Shaping a minibinder against a Clonostachys LCCL domain-containing protein

The starting design is a 63-residue minibinder with three helices, and it has no reliably predicted way of sitting on its target. That target is an LCCL domain-containing protein from Clonostachys, possibly just one domain of it. Every structure here, and every rise, fall or tie in binding, is computed rather than measured.

Target sequence: MAAPATKTSQDLSGQWGLNKQLSDNPEPALQLQGIGFLTRKAIGVASISIEINQYSDTPTPPSTSTDPATFLSVSQSASGLKGTSELRVLDDEIRDHTDWLFGSLKCHSRWVNVDEIIENEWLKQDWEEGERLVRTHVKNHKNGWEAIQICGFQVINSERRYCSRTFITKGDQSATCRLVYNHVEI

Starting binder: MSEEERLAKAILLFSYLKFYFPDYFGKGGGMTIEELVEAKENFDNFDDFMDYVREKYKEWKKQ

Here is the predicted structure of the unmutated complex.
Amino acid sequence: MAAPATKTSQDLSGQWGLNKQLSDNPEPALQLQGIGFLTRKAIGVASISIEINQYSDTPTPPSTSTDPATFLSVSQSASGLKGTSELRVLDDEIRDHTDWLFGSLKCHSRWVNVDEIIENEWLKQDWEEGERLVRTHVKNHKNGWEAIQICGFQVINSERRYCSRTFITKGDQSATCRLVYNHVEI
Amino acid sequence: MSEEERLAKAILLFSYLKFYFPDYFGKGGGMTIEELVEAKENFDNFDDFMDYVREKYKEWKKQ
């Protein structure tokens, strides 16, 4: 259930299950992101799982770099139903992503250290020392919201967990949500 | 799986399909959520189910 020591910023690959007891209620964040009432309630009931595949490869367009970049393939499922799938290239290039839940998004991701996080103090809290974090910026132009998501490891109740901290803004409104994941043994 | 989780899964599946087939899973359109749930029970894997949905969509489009 806790993340083994072998899971680090250098190897996020594996299966991860949402720990609802340790996680914030996602309702305020989902509502701000324009997710409808029934869908939000269904998400709250469903068993959420993610599969991450981390690898190094030459970045895709719009990048012209030949230097390897980290790729994170992130697939989500809800109670066994295939959910969203996205590819994050950690080269800070803006790429389009479209999925059935959040619609059309513009995203960019990169490695960060805690002291590089300037958006708010809540995003900086509780990260395990010695690990780089993944920062993803997401913009939904149609619905007018943005999000900053920081992903990495935190120690919660003396157990190491994979976590995201997400800060969403839409006009004058904002929401925060920490999601905490269990490691799933294969 | 609890009945609550089964309902949640059905709602998410319908939302997913409505995104990709908005004219078929829209108002006055093709398949209802009840029909979708019933059809899904006949398939062991998602790809076979999606093939079924695509075929039903093609038939519906020809009307």

Each round mutates the best binder so far, called the template, and is judged against it.

Round 1 makes A8→W in the first helix, and the binder's predicted hold on the target is weaker. Neither version has a dependable pose, so contacts cannot tell us why the bulky indole fares worse than a methyl group.

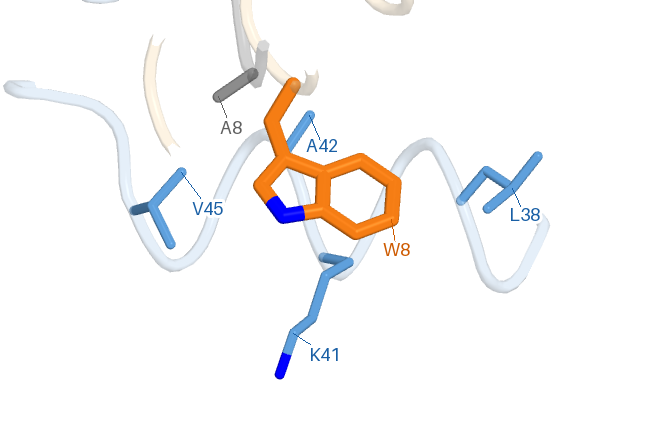
A8→W near target L38, K41, A42 and V45, with the old side chain gray, the new one orange and target residues blue. The close-ups each come from a single predicted structure, whose polar contacts are dashed; the discussion ignores those that don't recur across predictions.

Round 2 combines E5→T and Y16→V in the first helix with F46→M in the third, and the model output is impaired binding. A charge and two aromatic rings disappear together, and with the pose still uncertain we cannot apportion the loss.

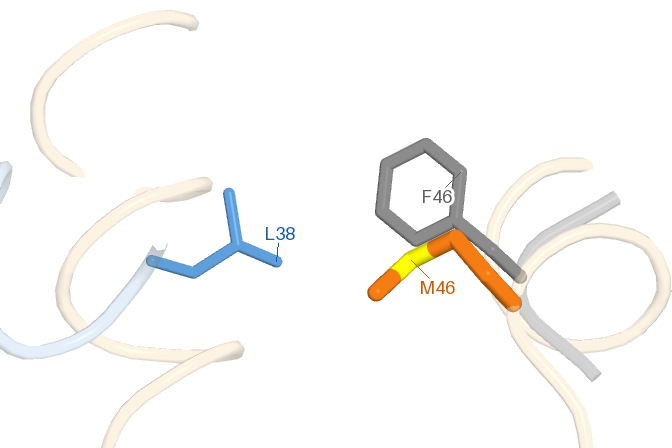
F46→M near target L38, with the old binder laid onto the new pose.

For round 3, A8→K, K9→H and F46→Q, the computed binding call is a loss. Two nonpolar side chains become polar, but again there is no trustworthy interface to interpret.

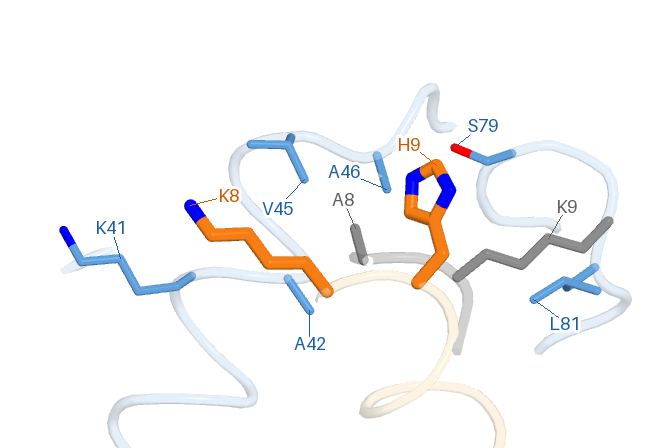
K9→H and A8→K with target K41, A42, V45, A46, S79 and L81.

In the round 4 variant, I11→F with L12→V, the predicted hold is weaker. These first-helix neighbors stay hydrophobic, one growing and one shrinking, and the binder remains unplaced.

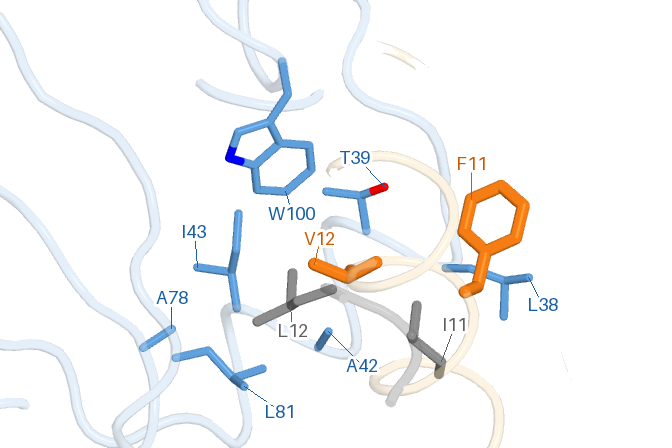
L12→V and I11→F with target residues including L38, A42, L81 and W100.

Round 5 tries I11→G and L12→D, and the model reports impaired binding. Glycine tends to destabilize helices and aspartate is costly to bury, but without a credible pose these are only possible reasons. The starting design is still the template.

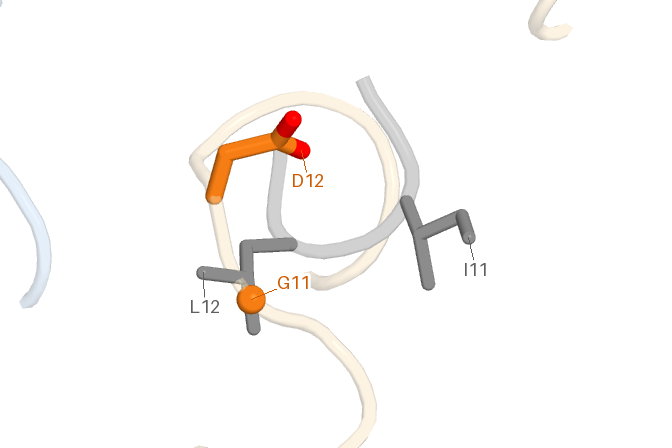
L12→D and I11→G, with the old binder laid onto the new pose and no target residue close enough to draw.

For round 6, S15→A with F19→Y, the computed call is a gain. A well-defined pose now appears, with the first helix against the target. Binder A15 rests on target W100, and Y19 on target D99 and W100. Alanine favors a helix and offers the tryptophan a nonpolar surface, while tyrosine keeps a ring beside it. This round cannot separate their contributions, and both enter the template.

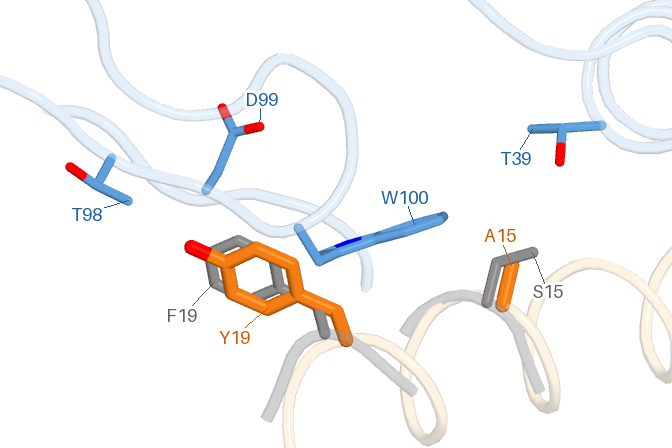
F19→Y and S15→A with target T39, T98, D99 and W100.

In round 7, L12→F, the predicted hold is far weaker. The leucine lies against target A42, whereas with phenylalanine the whole pose becomes uncertain. A rigid ring is probably too large for this spot, so leucine stays.

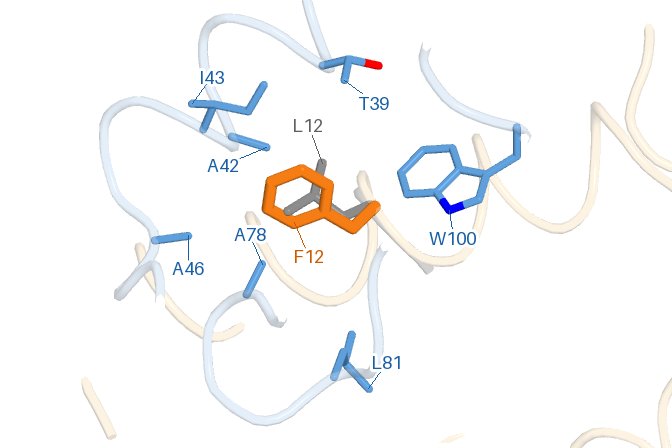
L12→F with target residues including A42, I43, L81 and W100.

Round 8 makes K62→G at the end of the third helix, and the model output is essentially unaltered binding. Neither residue keeps contact with the target, which likely explains the indifference. The template is unchanged.

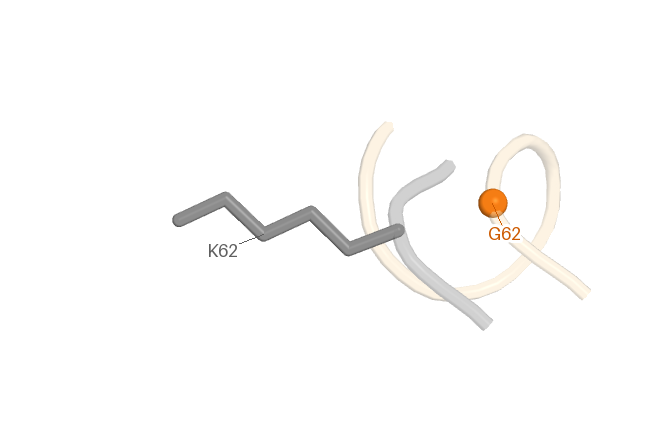
K62→G, with no target residue close enough to draw.

For round 9, I11→N, the computed call is a loss. The isoleucine nestles against L38 and A42 in a helical part of the target, and with asparagine the binder no longer has a settled position. A polar amide presumably cannot replace hydrocarbon on this greasy patch.

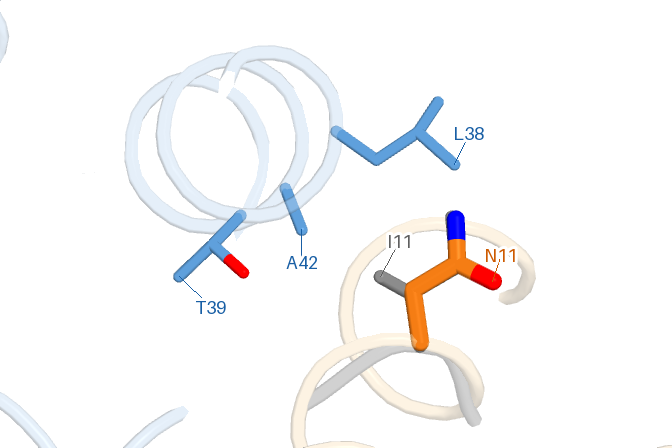
I11→N with target L38, T39 and A42, the variant laid onto the earlier design's pose.

In round 10, Y16→K, the predicted hold is stronger. Tyrosine leans on target W100. Lysine keeps that contact and adds a hydrogen bond to the backbone of K82, in a target strand. The benefit plausibly comes from its two-part chemistry: a hydrocarbon stem for the tryptophan and an amino tip for the backbone. K16 joins the template.

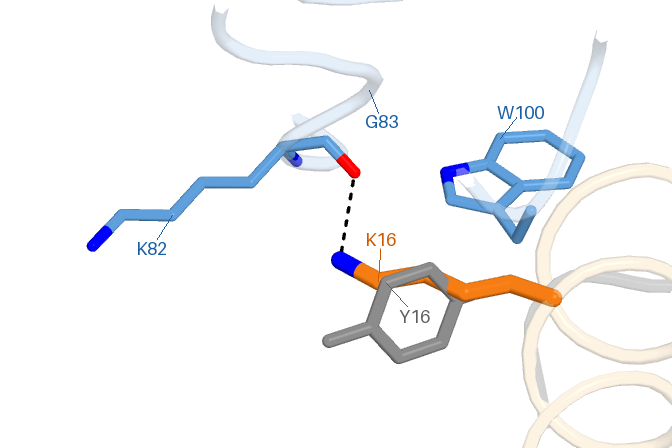
Y16→K with target K82, G83 and W100.

Round 11 makes K9→Y, and the model reports improved binding. Both side chains lie against target S79 and L81, but tyrosine gives up the lysine's hydrogen bond to the S79 backbone. Its broad ring may cover the surface better, though the contacts alone do not explain the improvement. Y9 is carried forward.

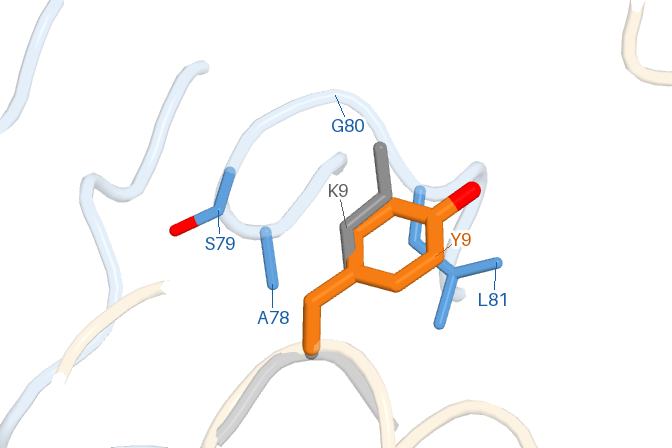
K9→Y with target A78, S79, G80 and L81.

For round 12, Y9→K, A10→L and I33→L, the computed call is a gain. The restored lysine touches only target L81, losing the tyrosine's contact with S79. Position 10 makes no lasting target contact before or after, and L33, in the second helix, now just grazes target L38. Elsewhere, binder M1 picks up target S79 and binder F46 leaves target L81. The leucines might adjust the binder's own packing, but no mutation is isolated, and we cannot conclude that lysine beats tyrosine. All three pass into the template.

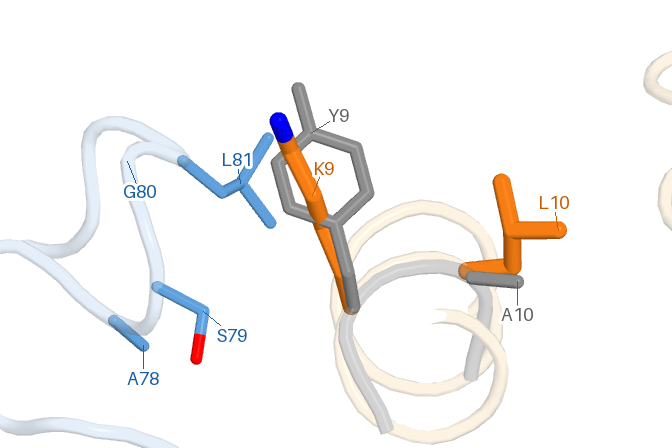
Y9→K and A10→L with target A78, S79, G80 and L81.

In round 13, A8→L, the predicted hold is far weaker. Leucine meets the same target residues as alanine, A42 and V45, yet binder E5 loses its hydrogen bond to the target S47 backbone and binder L12 loses target W100. The larger side chain seems to wedge the helix away, disturbing contacts on both sides. Tryptophan and lysine at position 8 also appear in losing variants, although those lack reliable poses.

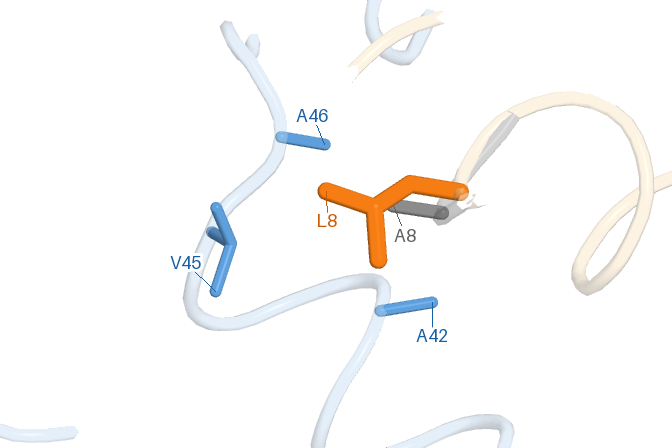
A8→L with target A42, V45 and A46.

Round 14 pairs Y19→F with K40→R, and the model output is about the same binding. Phenylalanine keeps target D99 and W100 and adds T98, while position 40, in the second helix, stays off the interface. The tyrosine hydroxyl therefore looks dispensable, which hints that S15→A matters more in round 6. Neither mutation is kept.

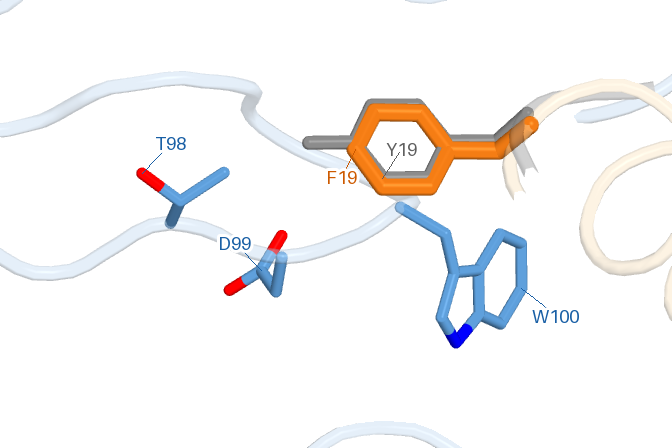
Y19→F with target T98, D99 and W100.

For round 15, L12→I, the computed call is no real change. Leucine now touches target A42 and W100; isoleucine keeps both and adds I43 and L81, and binder F46 also regains target L81. The site apparently accepts either aliphatic shape of this size, and more contacts need not mean a better design. L12 remains.

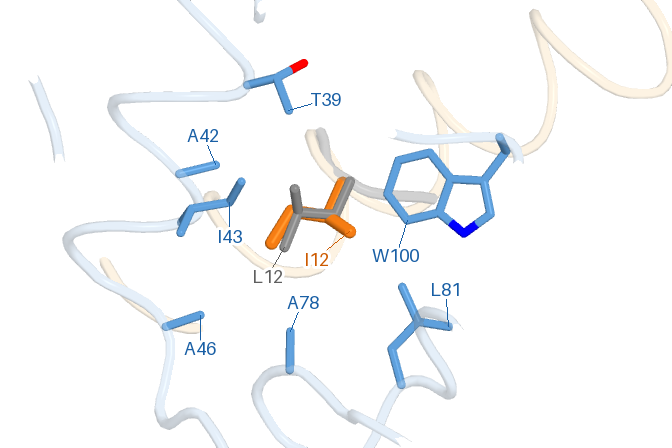
L12→I with target residues including A42, I43, L81 and W100.

In the round 16 variant, K9→R with L13→M, the predicted hold is weaker. Arginine keeps target L81 and adds S79, with a hydrogen bond to its backbone. Methionine touches target L81 as leucine does, and binder F46 reaches it too. These contacts do not account for the loss, though ordering two more flexible side chains could carry a cost. Both are dropped.

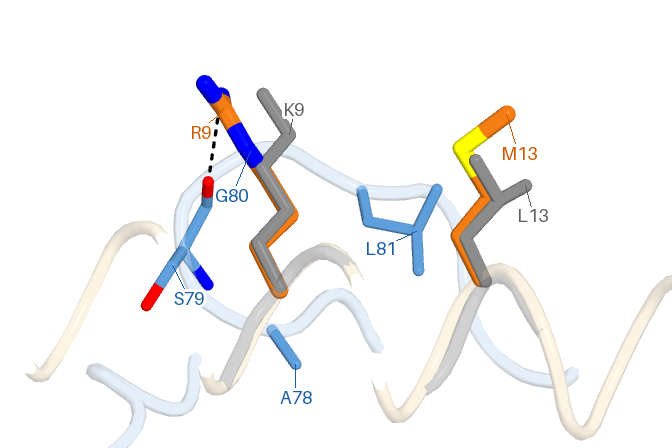
K9→R and L13→M with target A78, S79, G80 and L81.

Round 17 brings E5→F, K9→Y and L13→F, and the model reports severely impaired binding. Binder E5 hydrogen-bonds to target S47 and S79 and to the S47 backbone; phenylalanine trades all of this for contact with target V45. Y9 adds target S79 to L81, F13 stays on L81, and binder M1 loses S79. Since K9→Y helps in round 11, the broken polar network is the leading suspect, although crowding by rings at 9 and 13 could contribute. The template stands.

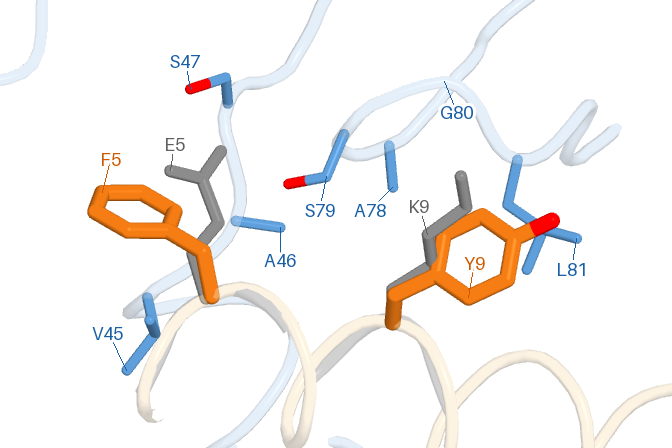
K9→Y and E5→F with target residues including V45, S47, S79 and L81.

For round 18, M1→Q, K16→V and Y19→K, the computed call is a large loss. In the template, M1 touches target S79, K16 bonds to the target K82 backbone, and K16 and Y19 both lie on target W100. The variant has no dependable pose. Valine cannot make that side-chain hydrogen bond and lysine supplies no ring, so the grip around W100 probably fails, though the three effects cannot be separated.

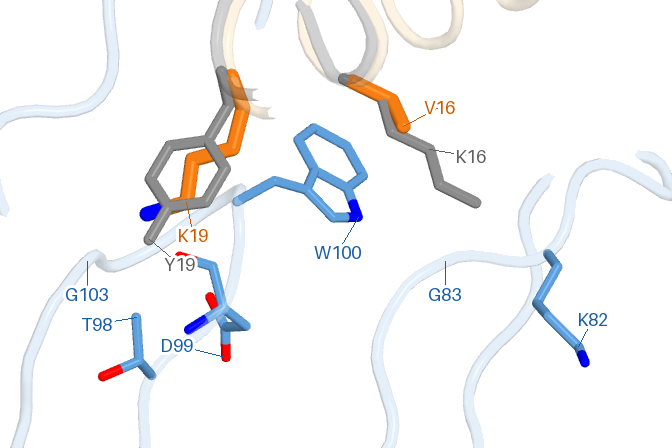
K16→V and Y19→K with target residues including K82, D99 and W100, the variant laid onto the earlier design's pose.

The best design overall is the round 12 template. It differs from the start by A10→L, S15→A, Y16→K, F19→Y and I33→L, has a confidently modelled interface, and is predicted to bind far better.

Final binder: MSEEERLAKLILLFAKLKYYFPDYFGKGGGMTLEELVEAKENFDNFDDFMDYVREKYKEWKKQ

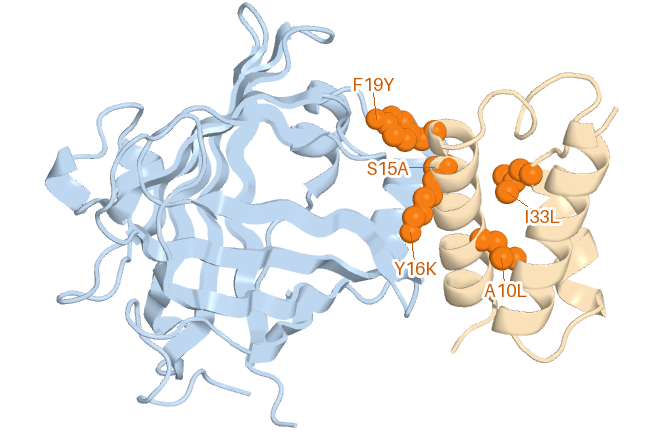
The final complex, target pale blue and binder pale orange, with side chains that differ from the start as orange spheres.

For this target, the predictions favor one helix laid along a largely nonpolar surface, with hydrogen bonds toward either end. Against target L38, A42 and V45, they favor a small alanine at binder position 8, a hydrophobic isoleucine at 11, and leucine or isoleucine at 12. Around target W100, they favor alanine at 15, tyrosine or phenylalanine at 19, and a lysine at 16 that also reaches the target K82 backbone. Binder Y20 on target W100 and E4 on target V45 are present but untested.

At the other end, the favored design keeps glutamate at 5 for the target's loop serines, S47 and S79, and covers target L81 with leucine at 13 and lysine at 9, where tyrosine also serves. The predictions argue against bulk at 8, a polar residue at 11 and a ring at 12. Less certainly, since the evidence comes from combined mutations, they argue against giving up the hydrogen bonds at 5 and 16 or the aromatic ring at 19.